Side-chain swaps in a minibinder for a Novosphingobium monooxygenase

A phenylalanine on one of the target's helices sits among leucine, isoleucine and methionine side chains, with lysine and arginine nearby. The target is the antibiotic biosynthesis monooxygenase from Novosphingobium, possibly a single domain of it, and the binder is an 84-residue helical miniprotein. All structures and binding effects here are computed, not measured, and may be mistaken.

Target sequence: MPIAIVGQFRIPVENLAAARPLMIAVIQASRAEAGCIEYNYAEDLLDPGLIRVSEIWESREHLAAHFKSAHMQRWIAERADLGLSSRQVTGFAAERGEPL

Starting binder: PNPKAAALLKEIIALMKELKEKLAQENPSLNELFEIMVRILDLFEEQAKAFEEAGEGDGGDGELRKEARAAEDEMFPIGINFMA

Modelled complex:
């Protein structure tokens, strides 16, 4: 059963320049994982510092392996140092989608 | 019953309680939270192996499997909120 993840978090605007290369690194590492269908962070055009999150994983087991990965452990420490706040992330069990 | 899977579930439940207590703290340690999360996930993996070793199709551990699933369902939103 695929898992879709939708969420958001904030990075203080003064830390965005430092945060961007670190976010790029975790996105690239996560996209290389087995079972990663989608892994995206996007800066909100109308709300500086708000980062929109979307992820799709093939299964709960793939997502659990992602939770144990070295790059996620590193990112969790880095985002704490960057002052990340207001994190809200929700997971949904979903059937595999089709193009509309 | 599956005594290996039952022992693992007992340990999982104890670690989930510890995780919830640490999350309720005003300023919890990220390293401690991460270590507890990873250990819980590893124990779920070992429990799944213990169920496989006992053989499928025997209804004798049905309640234990229900309890194991309930623990996993409780833990997964915490993992998503913390780790994803």

Each round makes one or more swaps in the best binder so far, the incumbent, and is judged against it. The first incumbent is the starting binder, which has no reliable predicted placement on the target.

Round 1 swaps Phe34 to Tyr, Gly79 to Pro, Ile80 to Thr and Met83 to Gln. With these, the binder is predicted to bind less avidly than the incumbent. Neither docks convincingly, so contacts offer no explanation, though proline generally disrupts helices and the other swaps add polarity.

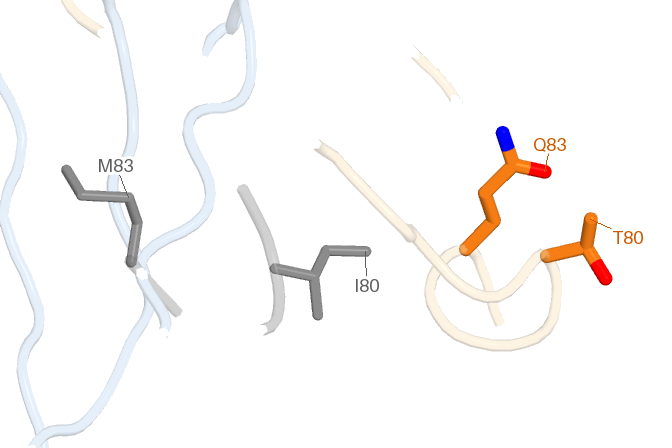
Ile80 to Thr and Met83 to Gln, old binder laid onto the new pose, with old side chains gray, new ones orange and target residues blue when close enough to draw, as none is here. Only one of the repeated predictions is pictured each time, with dashes for its possible hydrogen bonds; the text goes by what most predictions agree on, which may be fewer bonds.

Round 2 swaps Ala54 to Asp in the second helix. The predicted effect is unfavorable for binding. Aspartate suits helices less than alanine does, but without a dependable pose the cause stays open.

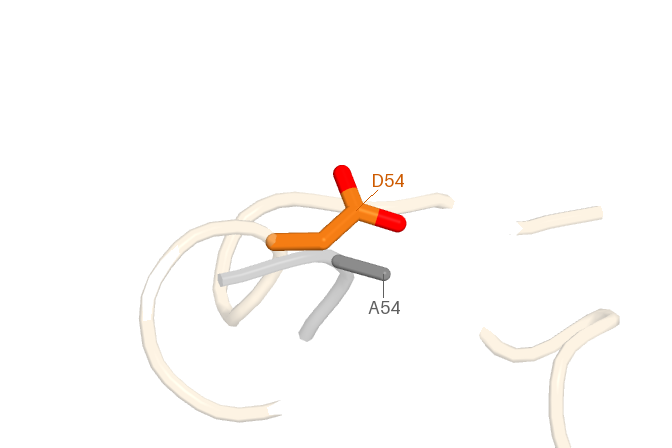
Ala54 to Asp, with no target residue in range.

Round 3 swaps Phe34 to Trp, Phe76 to Lys, Asn81 to Phe and Phe82 to Met. In the prediction, the set appears to compromise binding. The binder still finds no settled position, and no one swap can be blamed.

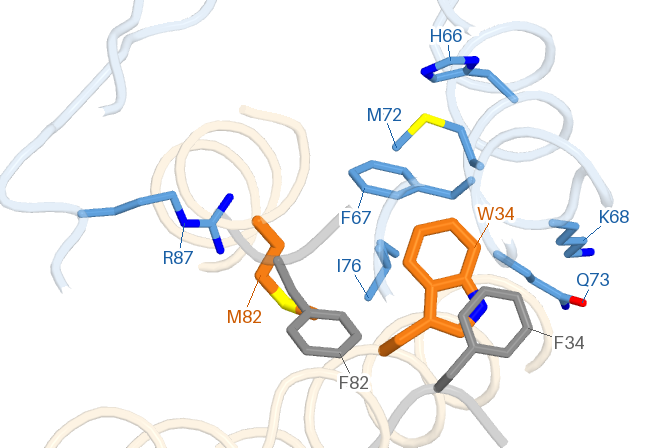
Phe34 to Trp and Phe82 to Met, with target residues including Phe67, Lys68, Ile76 and Arg87.

Round 4 swaps Phe34 to Leu and Asp73 to Leu. Modelled engagement of the target wanes. The second helix gives up a ring and the third a charge, but the placement remains too uncertain to interpret.

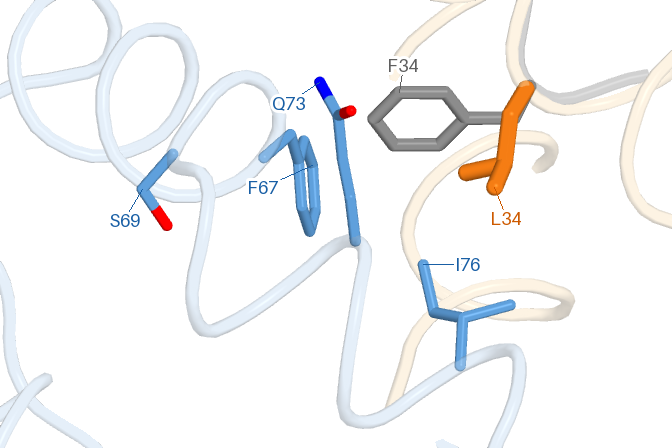
Phe34 to Leu, with target Phe67, Ser69, Gln73 and Ile76.

Round 5 swaps Ser29 to Asp, Ala54 to Asp and Phe76 to Tyr. This variant is expected to bind less avidly, and it too lacks a credible pose. Asp54 already fared worse alone, so the result says little about the other two. The starting binder remains the incumbent.

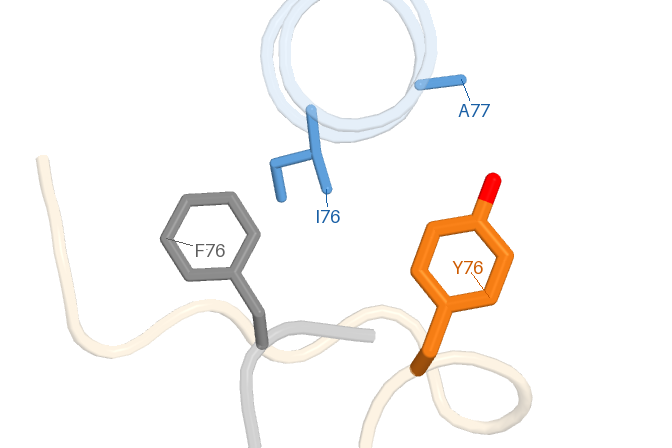
Phe76 to Tyr, old binder laid onto the new pose, with target Ile76 and Ala77.

Round 6 swaps Gly79 to Ala in the third helix. The predicted effect is strongly favorable, and the variant becomes the incumbent. A well-defined complex appears, with the new methyl group resting against target Phe67. Alanine probably both steadies the helix, which glycine leaves flexible, and offers the ring a small nonpolar surface. Because the swap comes alone, the gain belongs to it.

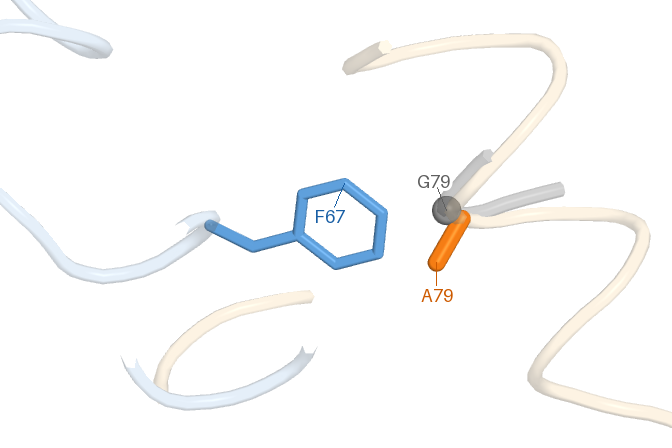
Gly79 to Ala, with target Phe67.

Round 7 swaps Asn31 to Thr in the second helix and Pro77 to Ala in the third. In the model, the pair appears to boost binding, and both are carried forward. Neither position holds a lasting contact with the target, before or after. Elsewhere, the backbone of binder Met83 gains a hydrogen bond to target Arg87, while binder Glu72 loses its salt bridge with target Arg60. Removing proline may let the third helix settle differently, but the two swaps cannot be separated.

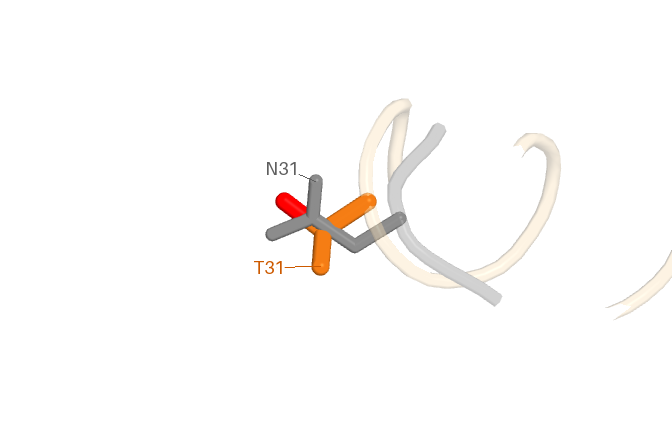
Asn31 to Thr, with no target residue in range.

Round 8 swaps Phe34 to Trp. Predicted engagement persists essentially unchanged, and the incumbent stays. The phenylalanine lies against target Lys68 and Gln73. Tryptophan keeps those contacts, reaches target Ile76 and hydrogen-bonds to the backbone of target Phe67, presumably through its ring NH. The larger ring fits, but its extra contacts bring no clear advantage.

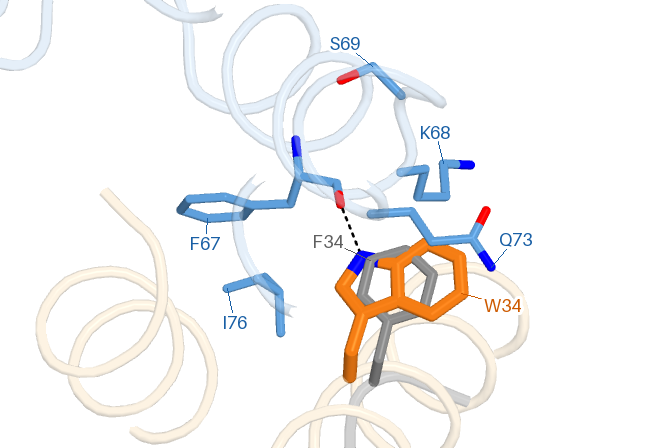
Phe34 to Trp, with target Phe67, Lys68, Ser69, Gln73 and Ile76.

Round 9 swaps Leu30 to Pro, Phe34 to Trp, Gly62 to Ala and Phe76 to Tyr. With these, the binder is predicted to bind more avidly, and all four enter the incumbent. Pro30 touches target Ile76 as the leucine did, and it sits at the start of the second helix, where proline is usually tolerated. Trp34 repeats its round 8 contacts. Position 62 stays clear of the target, though alanine may stiffen the third helix.

Binder Tyr76 keeps the phenylalanine's packing against target Arg60 and Leu63, gives up target Ala64 and Phe67, and adds a hydrogen bond to the Arg60 backbone, plausibly through its hydroxyl. The backbone of binder Met83 loses a hydrogen bond to target Arg79. Since Trp34 alone was neutral, the gain probably needs at least one of the other swaps.

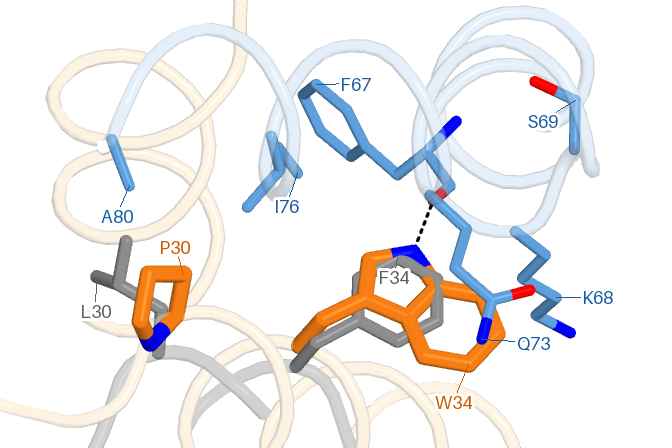
Phe34 to Trp and Leu30 to Pro, with target residues including Phe67, Lys68, Gln73, Ile76 and Ala80.

Round 10 swaps Glu56 to Asp. The computed effect is neutral for binding, and the swap is not kept. This loop position makes no steady contact with either acid, so a shorter side chain of the same charge probably changes little.

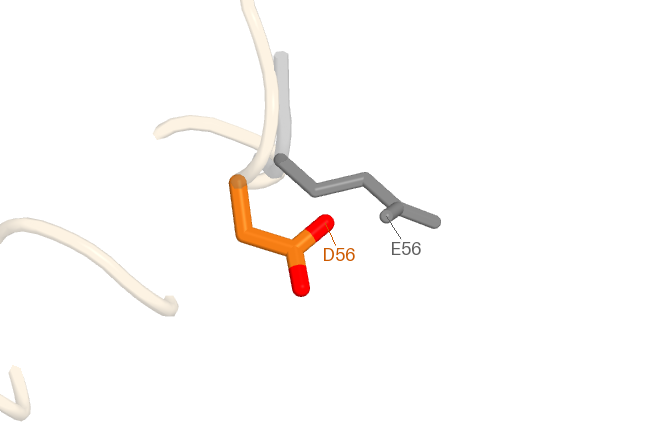
Glu56 to Asp, with no target residue in range.

Round 11 swaps Glu45 to Tyr, Tyr76 to Arg and Met83 to Ile. In the prediction, the set appears to compromise binding severely, and the defined pose is lost. In the incumbent, Glu45 forms a salt bridge with target Lys68, Tyr76 lies against target Arg60 and Leu63, and Met83 packs against target Phe67 and Ile76. The swaps remove a matched charge, put a positive charge by Arg60 and replace a flexible side chain with a branched one. Any of these could be responsible.

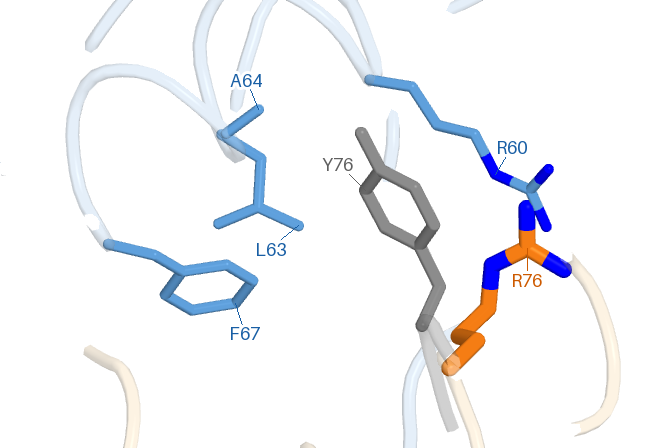
Tyr76 to Arg, variant laid onto the earlier pose, with target Arg60, Leu63, Ala64 and Phe67.

Round 12 swaps Ile13 to Leu in the first helix. Modelled engagement holds about level, so the incumbent stays. The two residues are equally large and nonpolar, and neither maintains contact with the target.

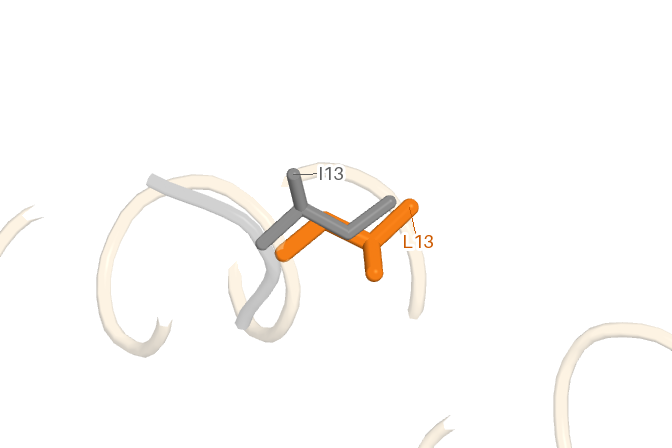
Ile13 to Leu, with no target residue in range.

Round 13 swaps Gln25 to Glu in a loop and Glu67 to Arg in the third helix. The binder is expected to bind much as before, and neither swap is kept. Both positions lie outside the interface, which may be why even a charge reversal is tolerated.

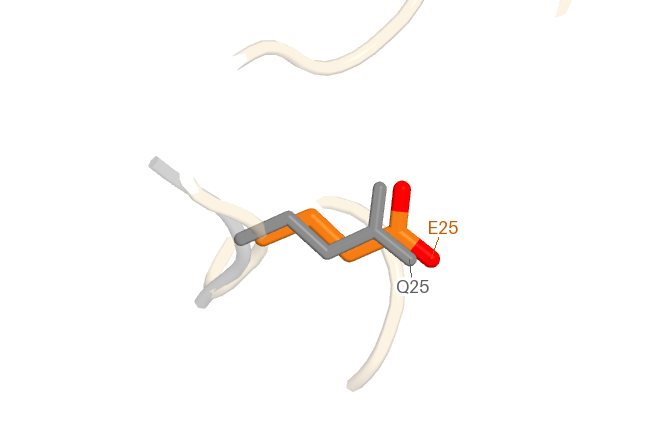
Gln25 to Glu, with no target residue in range.

Round 14 swaps Asp42 to Leu and Phe82 to Ile. The predicted effect is unfavorable, and the incumbent stays. Asp42 forms a salt bridge with target Lys68, which leucine only grazes. Phe82 packs against target Ile76 while its backbone hydrogen-bonds to target Arg79 and Arg87; isoleucine keeps only the bond to Arg79. Binder Ile80 also loses touch with target Thr90. New packing appears, binder Met37 against target Phe67 and binder Leu41 and Tyr76 against target Ala64, but it evidently does not compensate. Either swap, or both, could account for the decline.

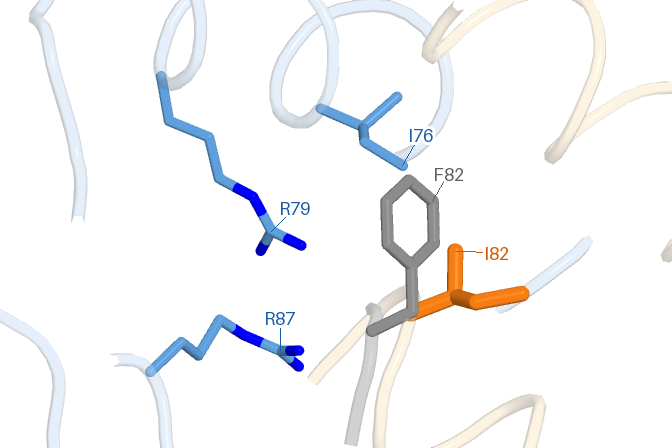
Phe82 to Ile, with target Ile76, Arg79 and Arg87.

Round 15 swaps Asp58 to Gly. In the model, this appears to be neutral, and it is not adopted. The position is in a loop with no steady hold on the target, so the lost charge and added flexibility probably matter little.

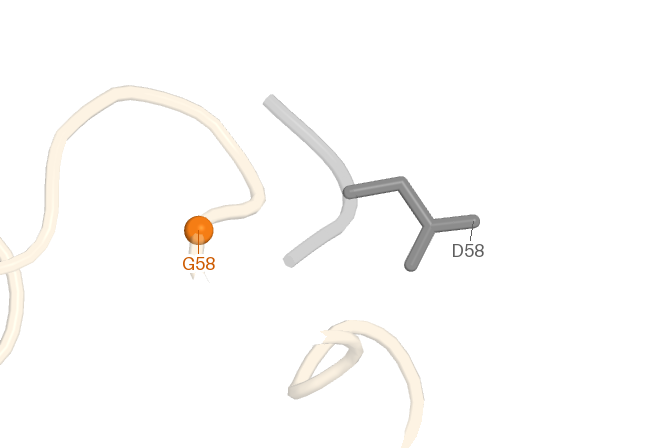
Asp58 to Gly, old binder laid onto the new pose, with no target residue in range.

Round 16 swaps Tyr76 to Asp, Met83 to Gln and Ala84 to Asp. Predicted engagement wanes sharply, and no reliable pose remains. In the incumbent, Tyr76 covers target Arg60 and Leu63, Met83 meets target Phe67 and Ile76, and the terminal Ala84 tucks against target Ile5 and Phe67. All three swaps put polar or charged groups where nonpolar packing was, and the cost of burying them is a likely cause. Arg60's positive charge does not rescue this combination.

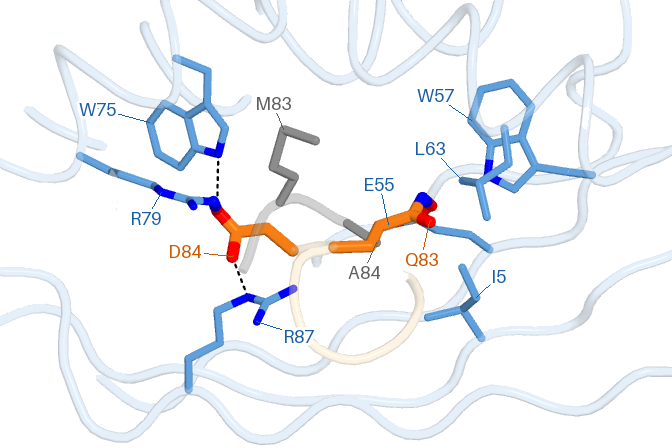
Met83 to Gln and Ala84 to Asp, with target residues including Ile5, Glu55, Leu63, Arg79 and Arg87.

Round 17 swaps Leu41 to Tyr, Asp73 to Tyr and Asn81 to Asp. With these, the binder is predicted to bind far less avidly, and its placement again becomes uncertain. In the incumbent, Leu41 packs against target Phe67 and Lys68, and Asp73 forms a salt bridge with target Arg60. Asn81 hydrogen-bonds to the backbone of target Val89 and, through its own backbone, to target Arg87. Tyrosine may crowd position 41 and cannot supply the charge at 73, while aspartate lacks asparagine's side-chain hydrogen bond donor. Their separate costs are unknown.

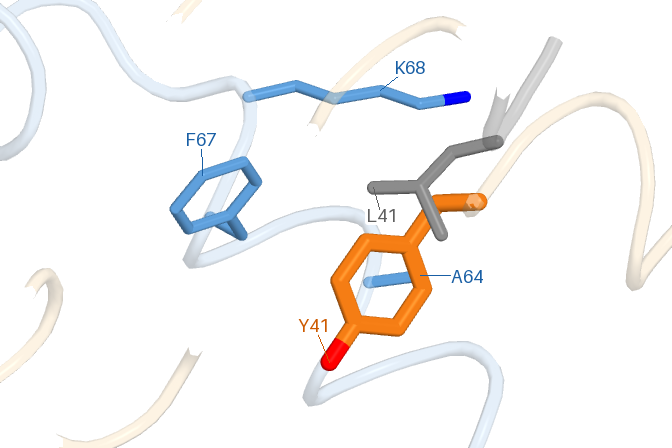
Leu41 to Tyr, with target Ala64, Phe67 and Lys68.

Round 18 swaps Ile13 to Leu, Ser29 to Asp and Ile36 to Arg. The predicted effect is favorable, and the variant becomes the incumbent. None of these positions contacts the target steadily, and binder Leu41 loses its packing against target Lys68, so contacts do not explain the gain. Leu13 alone was neutral. Asp29 might cap the second helix and Arg36 might suit the solvent better, but both ideas are conjecture.

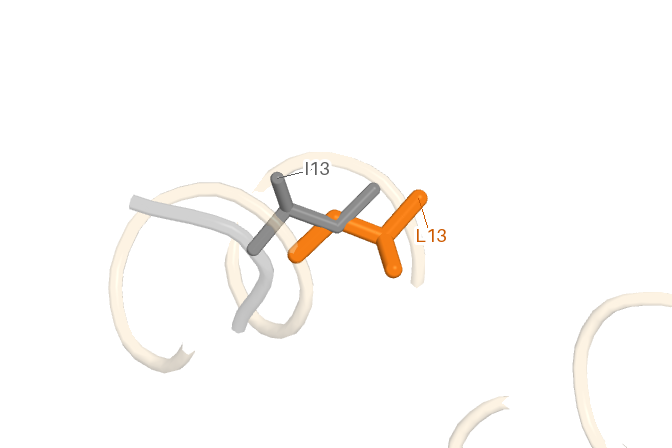
Ile13 to Leu, with no target residue in range.

The round 18 variant is the best design overall, with a confidently modelled interface and far better predicted binding than the start. It carries Leu13, Asp29, Pro30, Thr31, Trp34, Arg36, Ala62, Tyr76, Ala77 and Ala79.

Final binder: PNPKAAALLKEILALMKELKEKLAQENPDPTELWERMVRILDLFEEQAKAFEEAGEGDGGDAELRKEARAAEDEMYAIAINFMA

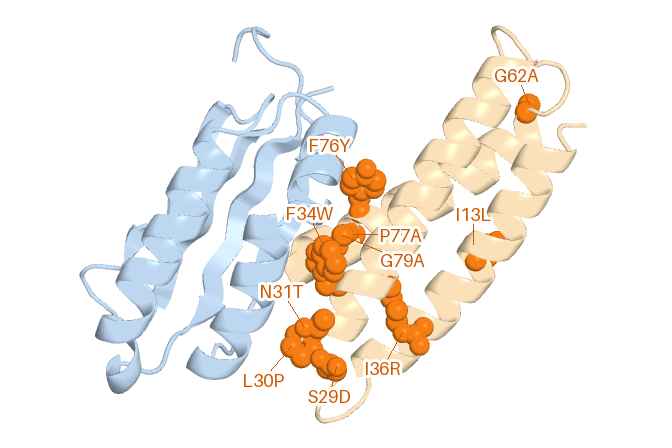
The whole final complex, target pale blue and binder pale orange, with side chains that differ from the start as orange spheres.

The predictions favor a binder that surrounds target Phe67 with nonpolar side chains, here Leu41, Ala79, Ile80, Met83 and Ala84. Alanine in place of glycine at 79 is the one gain traced to a single swap. Binder Ile80 also reaches target Ile5, Leu63 and the strand from Val89 to Gly91, while binder Phe82 and Met83 cover target Ile76. The backbone near the binder's end hydrogen-bonds to target Arg87 and Arg79, and binder Asn81 bonds to the backbone of target Val89.

Around that core, the predictions favor acids facing the target's positive charges: binder Asp42 and Glu45 for Lys68, and binder Asp73 for Arg60. Binder Val38 packs against Lys68 as well. Aromatic rings suit binder position 34, where phenylalanine and tryptophan do about equally well, and position 76, where tyrosine lies against target Arg60 and Leu63.

The combinations to avoid are those that remove these acids, put a charge at binder position 76 or make positions 83 and 84 polar, although each such change was tried only alongside others. Swaps away from the interface are often neutral in the docked designs, but some sets of them improve predicted binding, so the binder's own fold may deserve as much attention as its contacts.